# Side-chain swaps in a minibinder against ferric uptake regulation protein

The target was ferric uptake regulation protein.

Target sequence: MVSTDWKTDLRQRGYRLTPQRQLVLEAVDTLEHATPDDILAEVRKTASGVNISTVYRTLELLEELGLVSHAHLGHGAPTYHLADRHHHIHLVCRDCTTVIEADVSVAAEFTDKLRETFGFDTDMKHFAIFGRCADCSAKAEKAARAGKAAGSGGGGRDTGRSAPDDLKDSNTES

Starting minibinder sequence: SSEEKKRYAKKLGDKLRPIFDRTAERNGGKMTDEGFRQILKKVRRLVDDEVFDYVFDLLLELRRQQ

Structure prediction before any mutation:
């Protein structure tokens, strides 16, 4: 968390944040994983005249100064969080949108293998993995079993009997 | 004046449109969030905050029309 130390750090570098820019930083701190729209709504609780463009240019400045970072945790706008010495991998559930923060050490063998095999240096600052959380996976398996066990009683849920090949065969037709 | 800055932002937006479209074409015909950020990052370095805000609105509308 970037607490009161950011003021001291910026002063040593010859910078001060305007009150409006400070509100943006505080909104990032408060909201965790906030989109620019989320940040705008939070800032407007105090400064009702702030526009979304102001949020975007302020976030770029704050990131340039090392106070915030962004990640792509979904299909829309990036989310922002305070810059952190501990880098995290964001595991994003496609079904319920729960975000699990895992320490980057969880992927150490994977990132080492990418480096060894391809010479690729993985950027963990902007790294998110999309999948299905344990709860949603359990719900999907439970529903599938209930549909098969119910026989005729499961009538409304026989739709979309998806063979895995159908999903593969639709590979990137967009 | 604000009117002069608005006119300048419009001219700049018109010059940026081909760059916007070309960037979108390289990413499957749709502007990515990272491509949008990169364009905005360059704009911020070229203009003051008021002109940036006008240009931002123009580029955002282009993105919505995709």
């Amino acid at each position: 968390m970037v607490s009161t130390d950011w003021k001291t750090d910026l002063r040593q570098r010859g910078y001060r944040l305007t009150p409006q820019r400070q509100l943006v930083l505080e909104a990032v701190d408060t909201l965790e994983h906030a989109t620019p729209d989320d940040i705008l709504a939070e800032v407007r609780k105090t400064a009702s005249g702030v526009n979304i463009s102001t949020v975007y240019r302020t976030l770029e400045l704050l990131e340039e100064l090392g106070l915030v970072s962004h990640a792509h945790l979904g299909h829309g706008a990036p989310t922002y969080h305070l810059a952190d010495r501990h880098h995290h991998i964001h595991l994003v559930c496609r079904d319920c949108t729960t975000v699990i923060e895992a320490d980057v050490s969880v992927a150490a063998e994977f990132t080492d293998k990418l480096r060894e095999t391809f010479g690729f240096d993985t950027d963990m600052k902007h790294f998110a993995i999309f999948g299905r959380c344990a709860d949603c996976s359990a719900k999907a398996e439970k529903a599938a079993r209930a549909g098969k066990a119910a026989g005729s009683g499961g009538g409304g849920r026989d739709t979309g009997r998806s063979a895995p090949d159908d999903l593969k065969d639709s590979n990137t037709e967009s | 004046s604000s009117e002069e800055k608005k006119r300048y932002a419009k001219k700049l937006g018109d010059k940026l449109r081909p760059i916007f479209d070309r960037t979108a074409e390289r990413n499957g015909g749709k502007m990515t969030d990272e491509g949008f950020r990169q364009i905005l990052k360059k704009v911020r370095r070229l203009v003051d905050d008021e002109v940036f805000d006008y240009v931002f609105d123009l580029l955002l509308e282009l993105r919505r029309q995709q």

Every structure and outcome here came from computational prediction, not from measurement in an assay.

## R44Q

The first candidate replaced R44, in helix 2 of the binder, with glutamine. The arginine had rested against target R57 and formed a salt bridge with target E64. Compared with the starting design, which served as the parent, the modelled interface deteriorated. The candidate could not be placed reliably on the target, but a neutral glutamine would probably have forfeited the attraction to E64.

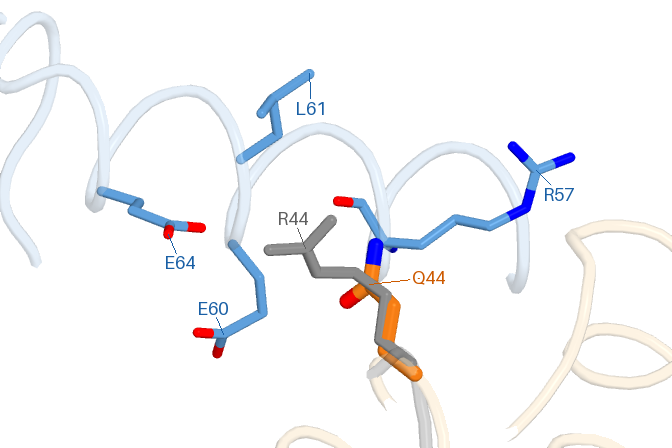
R44Q is overlaid on the parent's pose, with the old side chain gray, the new one orange, and target R57, E60, L61 and E64 blue. Throughout, dashed lines are the polar contacts of just the one model drawn; the text counts only contacts that most of the models share.

## D49Y

In helix 3, binder D49 lay against target R57 and paired with its charge. A swap to tyrosine was disfavored by the calculation. No dependable binding geometry emerged. Although an aromatic ring can stack on arginine, it apparently made a poor substitute for the carboxylate here.

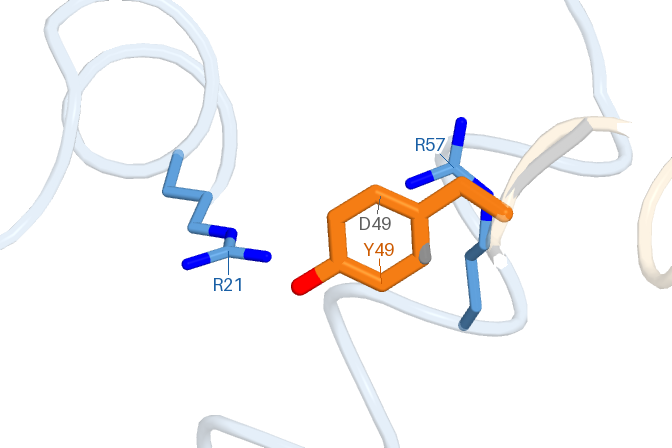
D49Y is superimposed on the parent's pose beside target R21 and R57.

## D53E

Binder D53, also in helix 3, touched target S53, hydrogen-bonded to it and made a salt bridge with target R57. Changing it to glutamate gave a poorer predicted binder, whose position on the target was uncertain. Because the charge was conserved, the extra methylene group was the likely cause, perhaps moving the carboxylate out of line with its two partners.

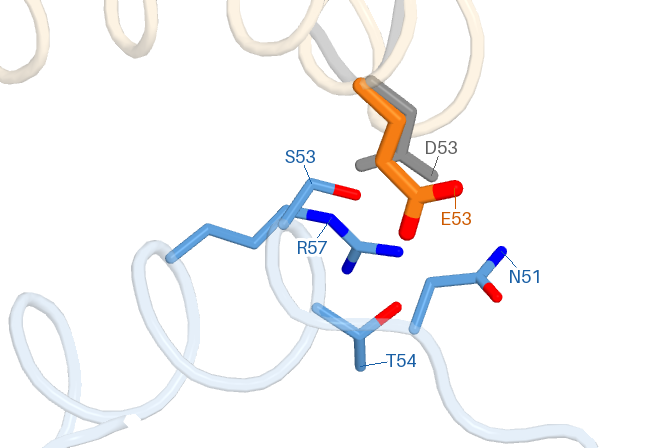
D53E is laid onto the parent's pose near target N51, S53, T54 and R57.

## L12A+K41R+K42M+F56M

This candidate combined L12A in helix 1, K41R and K42M in helix 2, and F56M in helix 3. Binder L12 and K42 had no lasting contact with the target, K41 grazed target E60, and F56 nestled against target I52, S53 and Y56. The modelled interaction got weaker, and the starting design remained the parent. Loss of the F56 ring was a plausible reason, but with four swaps and no trustworthy pose, the effect could not be assigned to one.

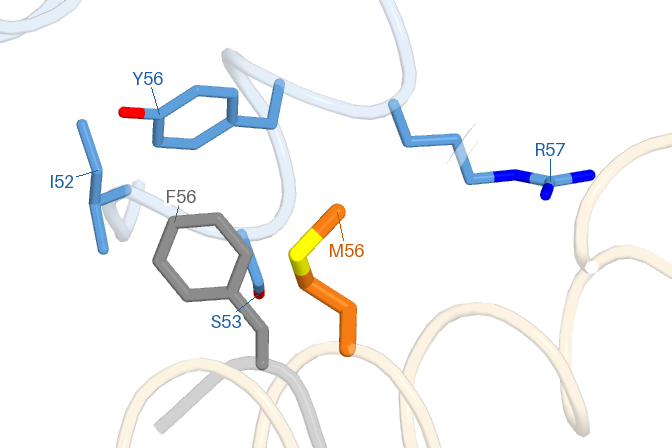
F56M is shown with target I52, S53, Y56 and R57.

## L60R

Binder L60, farther along helix 3, made no consistent contact with the target and was exchanged for arginine. The modelled interface improved greatly, and this candidate became the parent. The new R60 only brushed target I52, too little to explain so large a change. A long, charged side chain may simply have suited the rim of the interface better than leucine did.

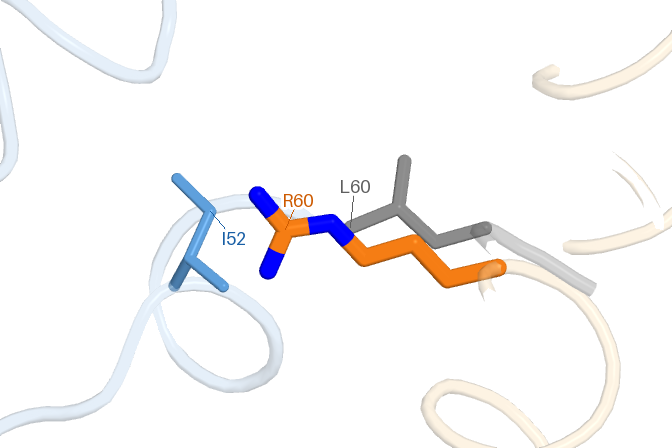
L60R appears next to target I52.

## R44Y

In the new parent, binder R44 lay along target R57, E60 and L61 and formed a salt bridge with target E64. Putting tyrosine in its place was expected to reduce affinity sharply, and the prediction settled on no clear arrangement. Together with R44Q, this suggested that neither a polar amide nor a bulky ring could replace a flexible positive side chain near these glutamates.

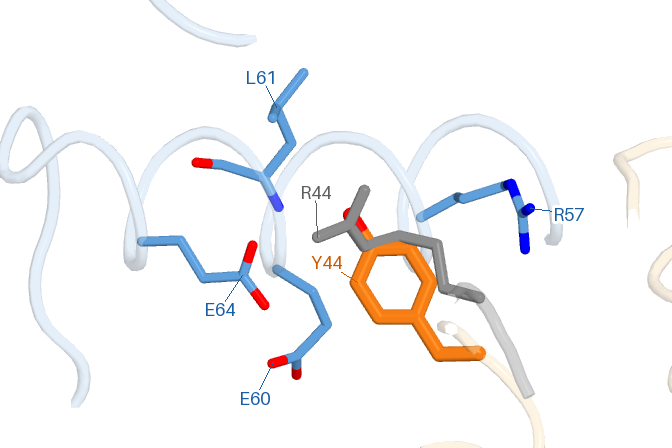
R44Y is drawn among target R57, E60, L61 and E64.

## R37F+K41R+F56S+R60W

Here R37F and K41R in helix 2 accompanied F56S and R60W in helix 3. Binder R37 had made salt bridges with target E60 and E63 and leaned on target H70, while binder K41 touched E60. Binder F56 had covered target I52, S53 and Y56, and binder R60 just reached I52. The calculation strongly disfavored the combination and gave no reliable pose. Two positive charges and an aromatic contact disappeared together, and any of these losses could have mattered.

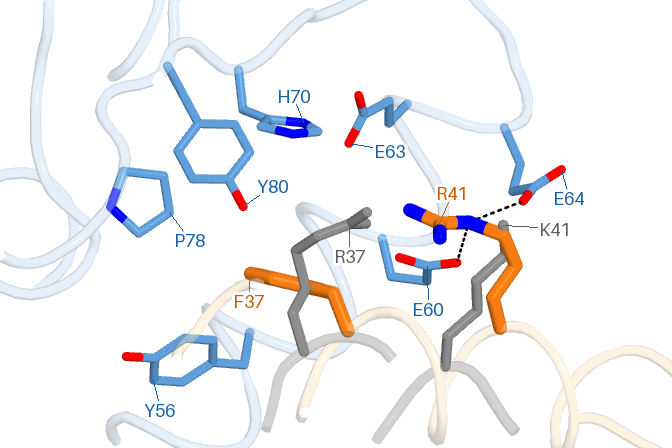
R37F and K41R are shown with target residues including Y56, E60, E63 and H70.

## R37A

A single swap cut binder R37 back to alanine, removing the side chain that had reached target E60, E63 and H70. The result was a much poorer predicted binder that could not be positioned with confidence. A methyl group could neither pair with the glutamates nor, presumably, fill the space beside H70. This candidate alone did not distinguish lost charge from lost bulk.

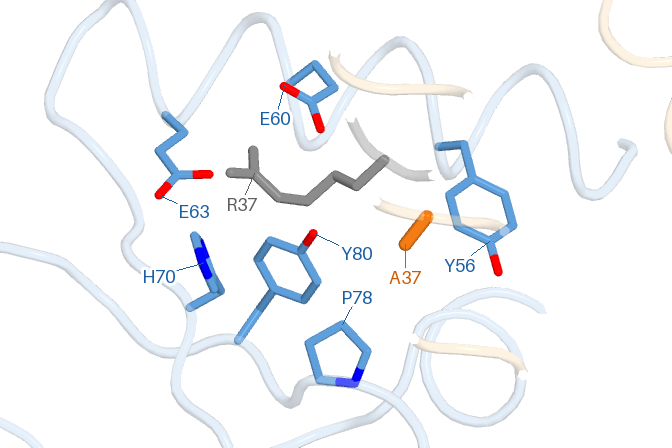
R37A is pictured with target Y56, E60, E63, H70, P78 and Y80.

## F52Y

Binder F52 in helix 3 sat against target S53 and R57, and the swap to tyrosine added a hydroxyl to its ring. The modelled interaction got stronger, so F52Y joined L60R in the parent. Y52 touched the same two residues, which left the gain unexplained by contacts. The hydroxyl may have suited the polar surroundings while the ring preserved the packing.

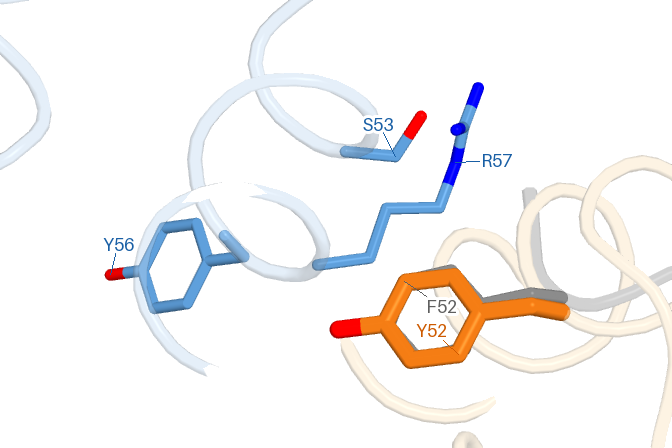
F52Y is displayed beside target S53, Y56 and R57.

## Y8E+T32S+R37L+R45K

The next candidate carried Y8E in helix 1, T32S in a loop, and R37L and R45K in helix 2. Binder Y8 and T32 had no persistent target contacts. Binder R37 had paired with target E60 and both touched and hydrogen-bonded to target H70, while binder R45 formed a salt bridge with target E64. The set was favored by the calculation, and all four swaps passed into the parent.

Binder E8 and S32 still made no steady contact, and K45 kept the bridge to E64. L37 fitted against target Y56, H70 and P78, and the unchanged binder E34 gained hydrogen bonds to target H70 and H72. Read alongside R37A, this suggested that position 37 could do without a charge if it supplied enough nonpolar bulk. None of the four swaps was tested alone, however, so the credit belonged to the group.

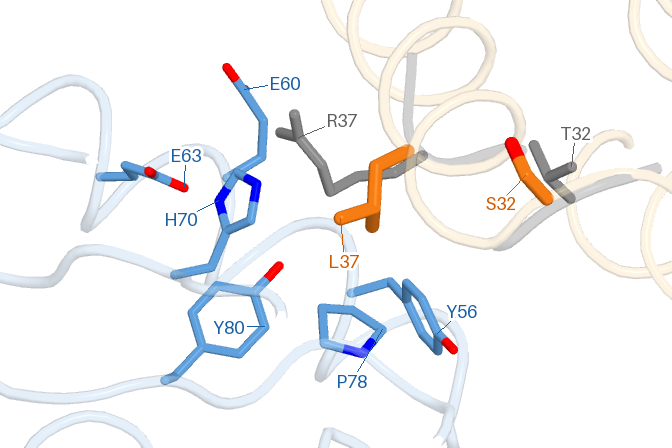
R37L and T32S are drawn with target residues including Y56, E60, H70 and P78.

## D53G

Binder D53 still held target S53 through packing and a hydrogen bond, and target R57 through a salt bridge. With glycine there, the modelled interface deteriorated severely, leaving no well-defined pose. Glycine offered no side chain for either partner, and its flexibility may also have loosened helix 3.

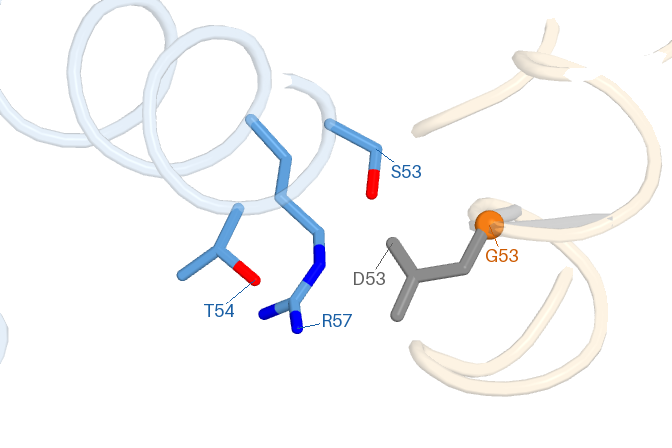
D53G is overlaid on the parent's pose with target S53, T54 and R57.

## R60M

By this stage binder R60 rested on target I52 and also formed a salt bridge with target D37. Exchanging it for methionine made the modelled interaction far weaker, and the candidate's placement was doubtful. Methionine, like the original leucine, could offer nonpolar surface to I52 but no charge to D37, so the positive group was probably much of what arginine contributed.

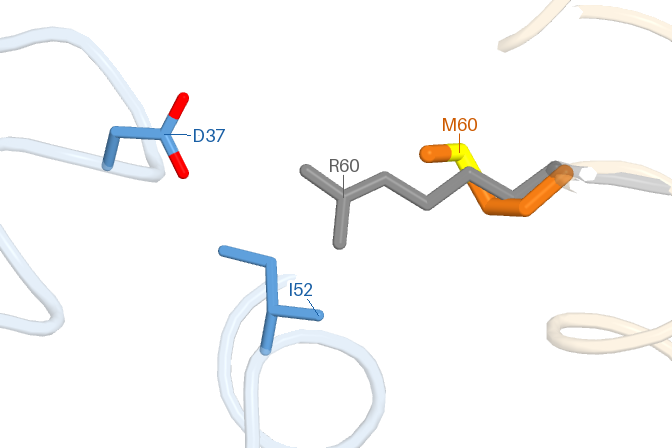
R60M is superimposed on the parent's pose near target D37 and I52.

## D53H

Histidine was next to replace binder D53, the partner of target S53 and R57. This swap was expected to reduce affinity. H53 kept a hydrogen bond to S53 but lost the packing against it and the salt bridge to R57. The hydrogen bond alone therefore seemed insufficient to do the work of aspartate.

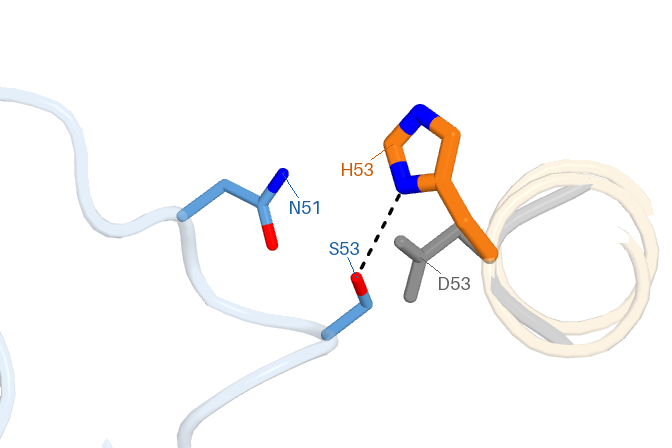
D53H is shown with target N51 and S53, with the parent laid onto the candidate's pose.

## D53E again

The glutamate swap at binder D53 recurred in the current parent, where aspartate engaged target S53 and R57 as before. The candidate was a far poorer predicted binder and had no convincing pose. The same direction of effect in two backgrounds suggested that this site depended on side-chain length as well as charge.

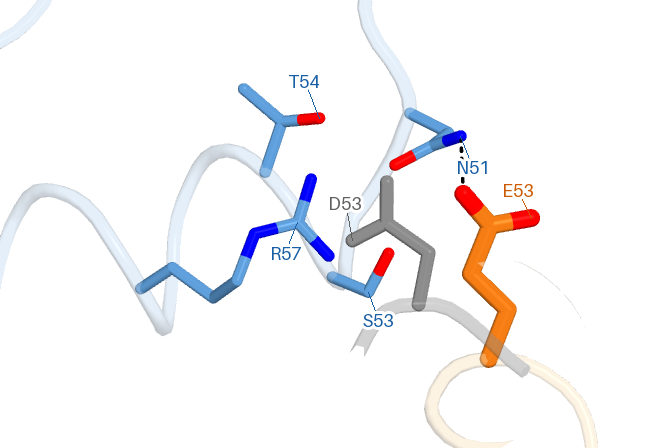
D53E appears among target N51, S53, T54 and R57.

## F36I

Binder F36 in helix 2 pressed against target Y56 and was changed to isoleucine. The calculation heavily disfavored this candidate, and its contacts could not be read with confidence. Hydrophobic character was apparently not enough: the shorter, branched isoleucine may have failed to reach the tyrosine or to fill the space left by the ring.

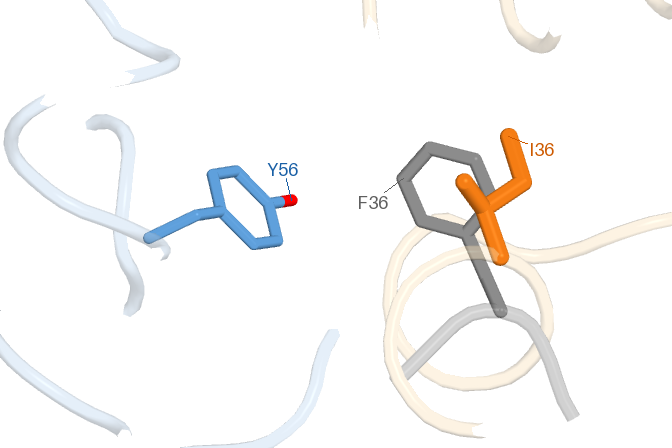
F36I is laid onto the parent's pose beside target Y56.

## L37V+R44H+K45Y+D53Q

Three swaps in helix 2, L37V, R44H and K45Y, came with D53Q in helix 3. Binder L37 had contacted target Y56, H70 and P78. Binder R44 had lain across target R57, E60 and L61, with salt bridges to E60 and E64. Binder K45 also paired with E64, and binder D53 held target S53 and R57.

The modelled interaction became much weaker, with no credible pose. The swaps removed three charges that had made salt bridges and shortened a packing residue. That probably accounted for the loss, although the individual effects could not be separated.

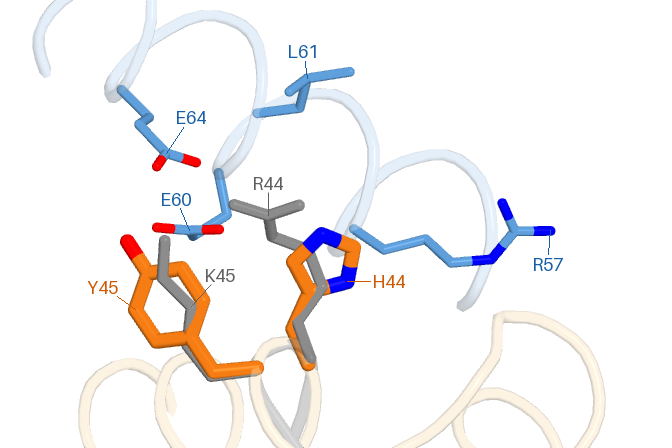
R44H and K45Y are overlaid on the parent's pose with target R57, E60, L61 and E64.

## L40V

Binder L40, one turn along helix 2 from F36, also lay against target Y56. When it was shortened to valine, the modelled interface deteriorated markedly. V40 made no sustained contact with the target. Valine most likely lacked the reach of leucine, and its lower preference for helices may have added to the cost.

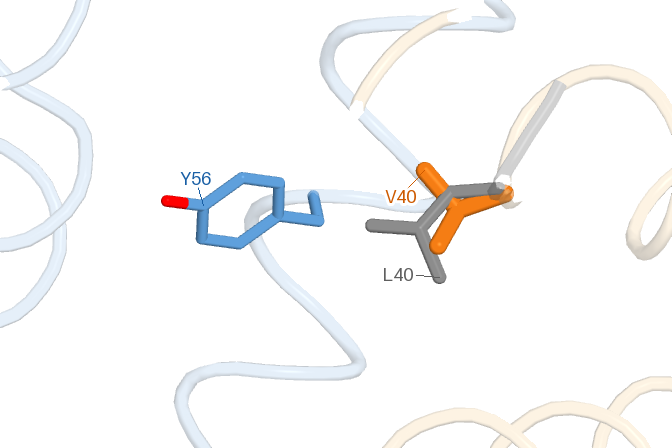
L40V is pictured next to target Y56.

## The final design and what the target favored

The best design carried Y8E+T32S+R37L+R45K+F52Y+L60R. It was a far better predicted binder than the starting design, and its interface was modelled with confidence.

Final sequence: SSEEKKREAKKLGDKLRPIFDRTAERNGGKMSDEGFLQILKKVRKLVDDEVYDYVFDLLRELRRQQ

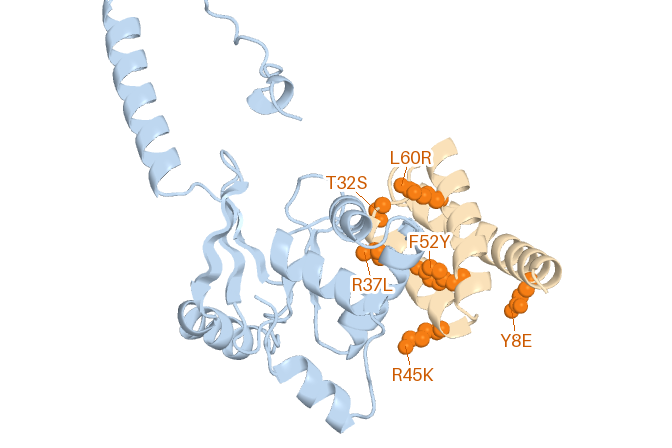
The whole final complex is shown with the target pale blue, the binder pale orange, and side chains that differ from the start as orange spheres.

The predictions favored a nonpolar center built around target Y56 from binder F36, L37, L40 and F56. Single swaps supported an aromatic ring at 36 and the reach of leucine at 40, whereas F56 was only ever changed in combination. Leucine at 37, adopted as part of a group, extended this patch to target H70 and P78. At binder position 52, tyrosine was preferred to phenylalanine against target S53 and R57.

Around that center, the predictions favored complementary charges: binder R44 facing target E60 and E64, binder R60 facing target D37, and binder D49 and D53 facing target R57, with D53 also hydrogen-bonding to target S53. Binder K45 paired with target E64, and binder D33 and E34 hydrogen-bonded to the target's A77 backbone and to its H70 and H72, respectively, although these three were never probed individually.

The swaps to avoid, by these calculations, were those that removed the charge at binder positions 44, 49 or 60, reduced position 37 to alanine, or put smaller, β-branched side chains at 36 or 40. At binder position 53, aspartate was favored over every replacement tried, even glutamate.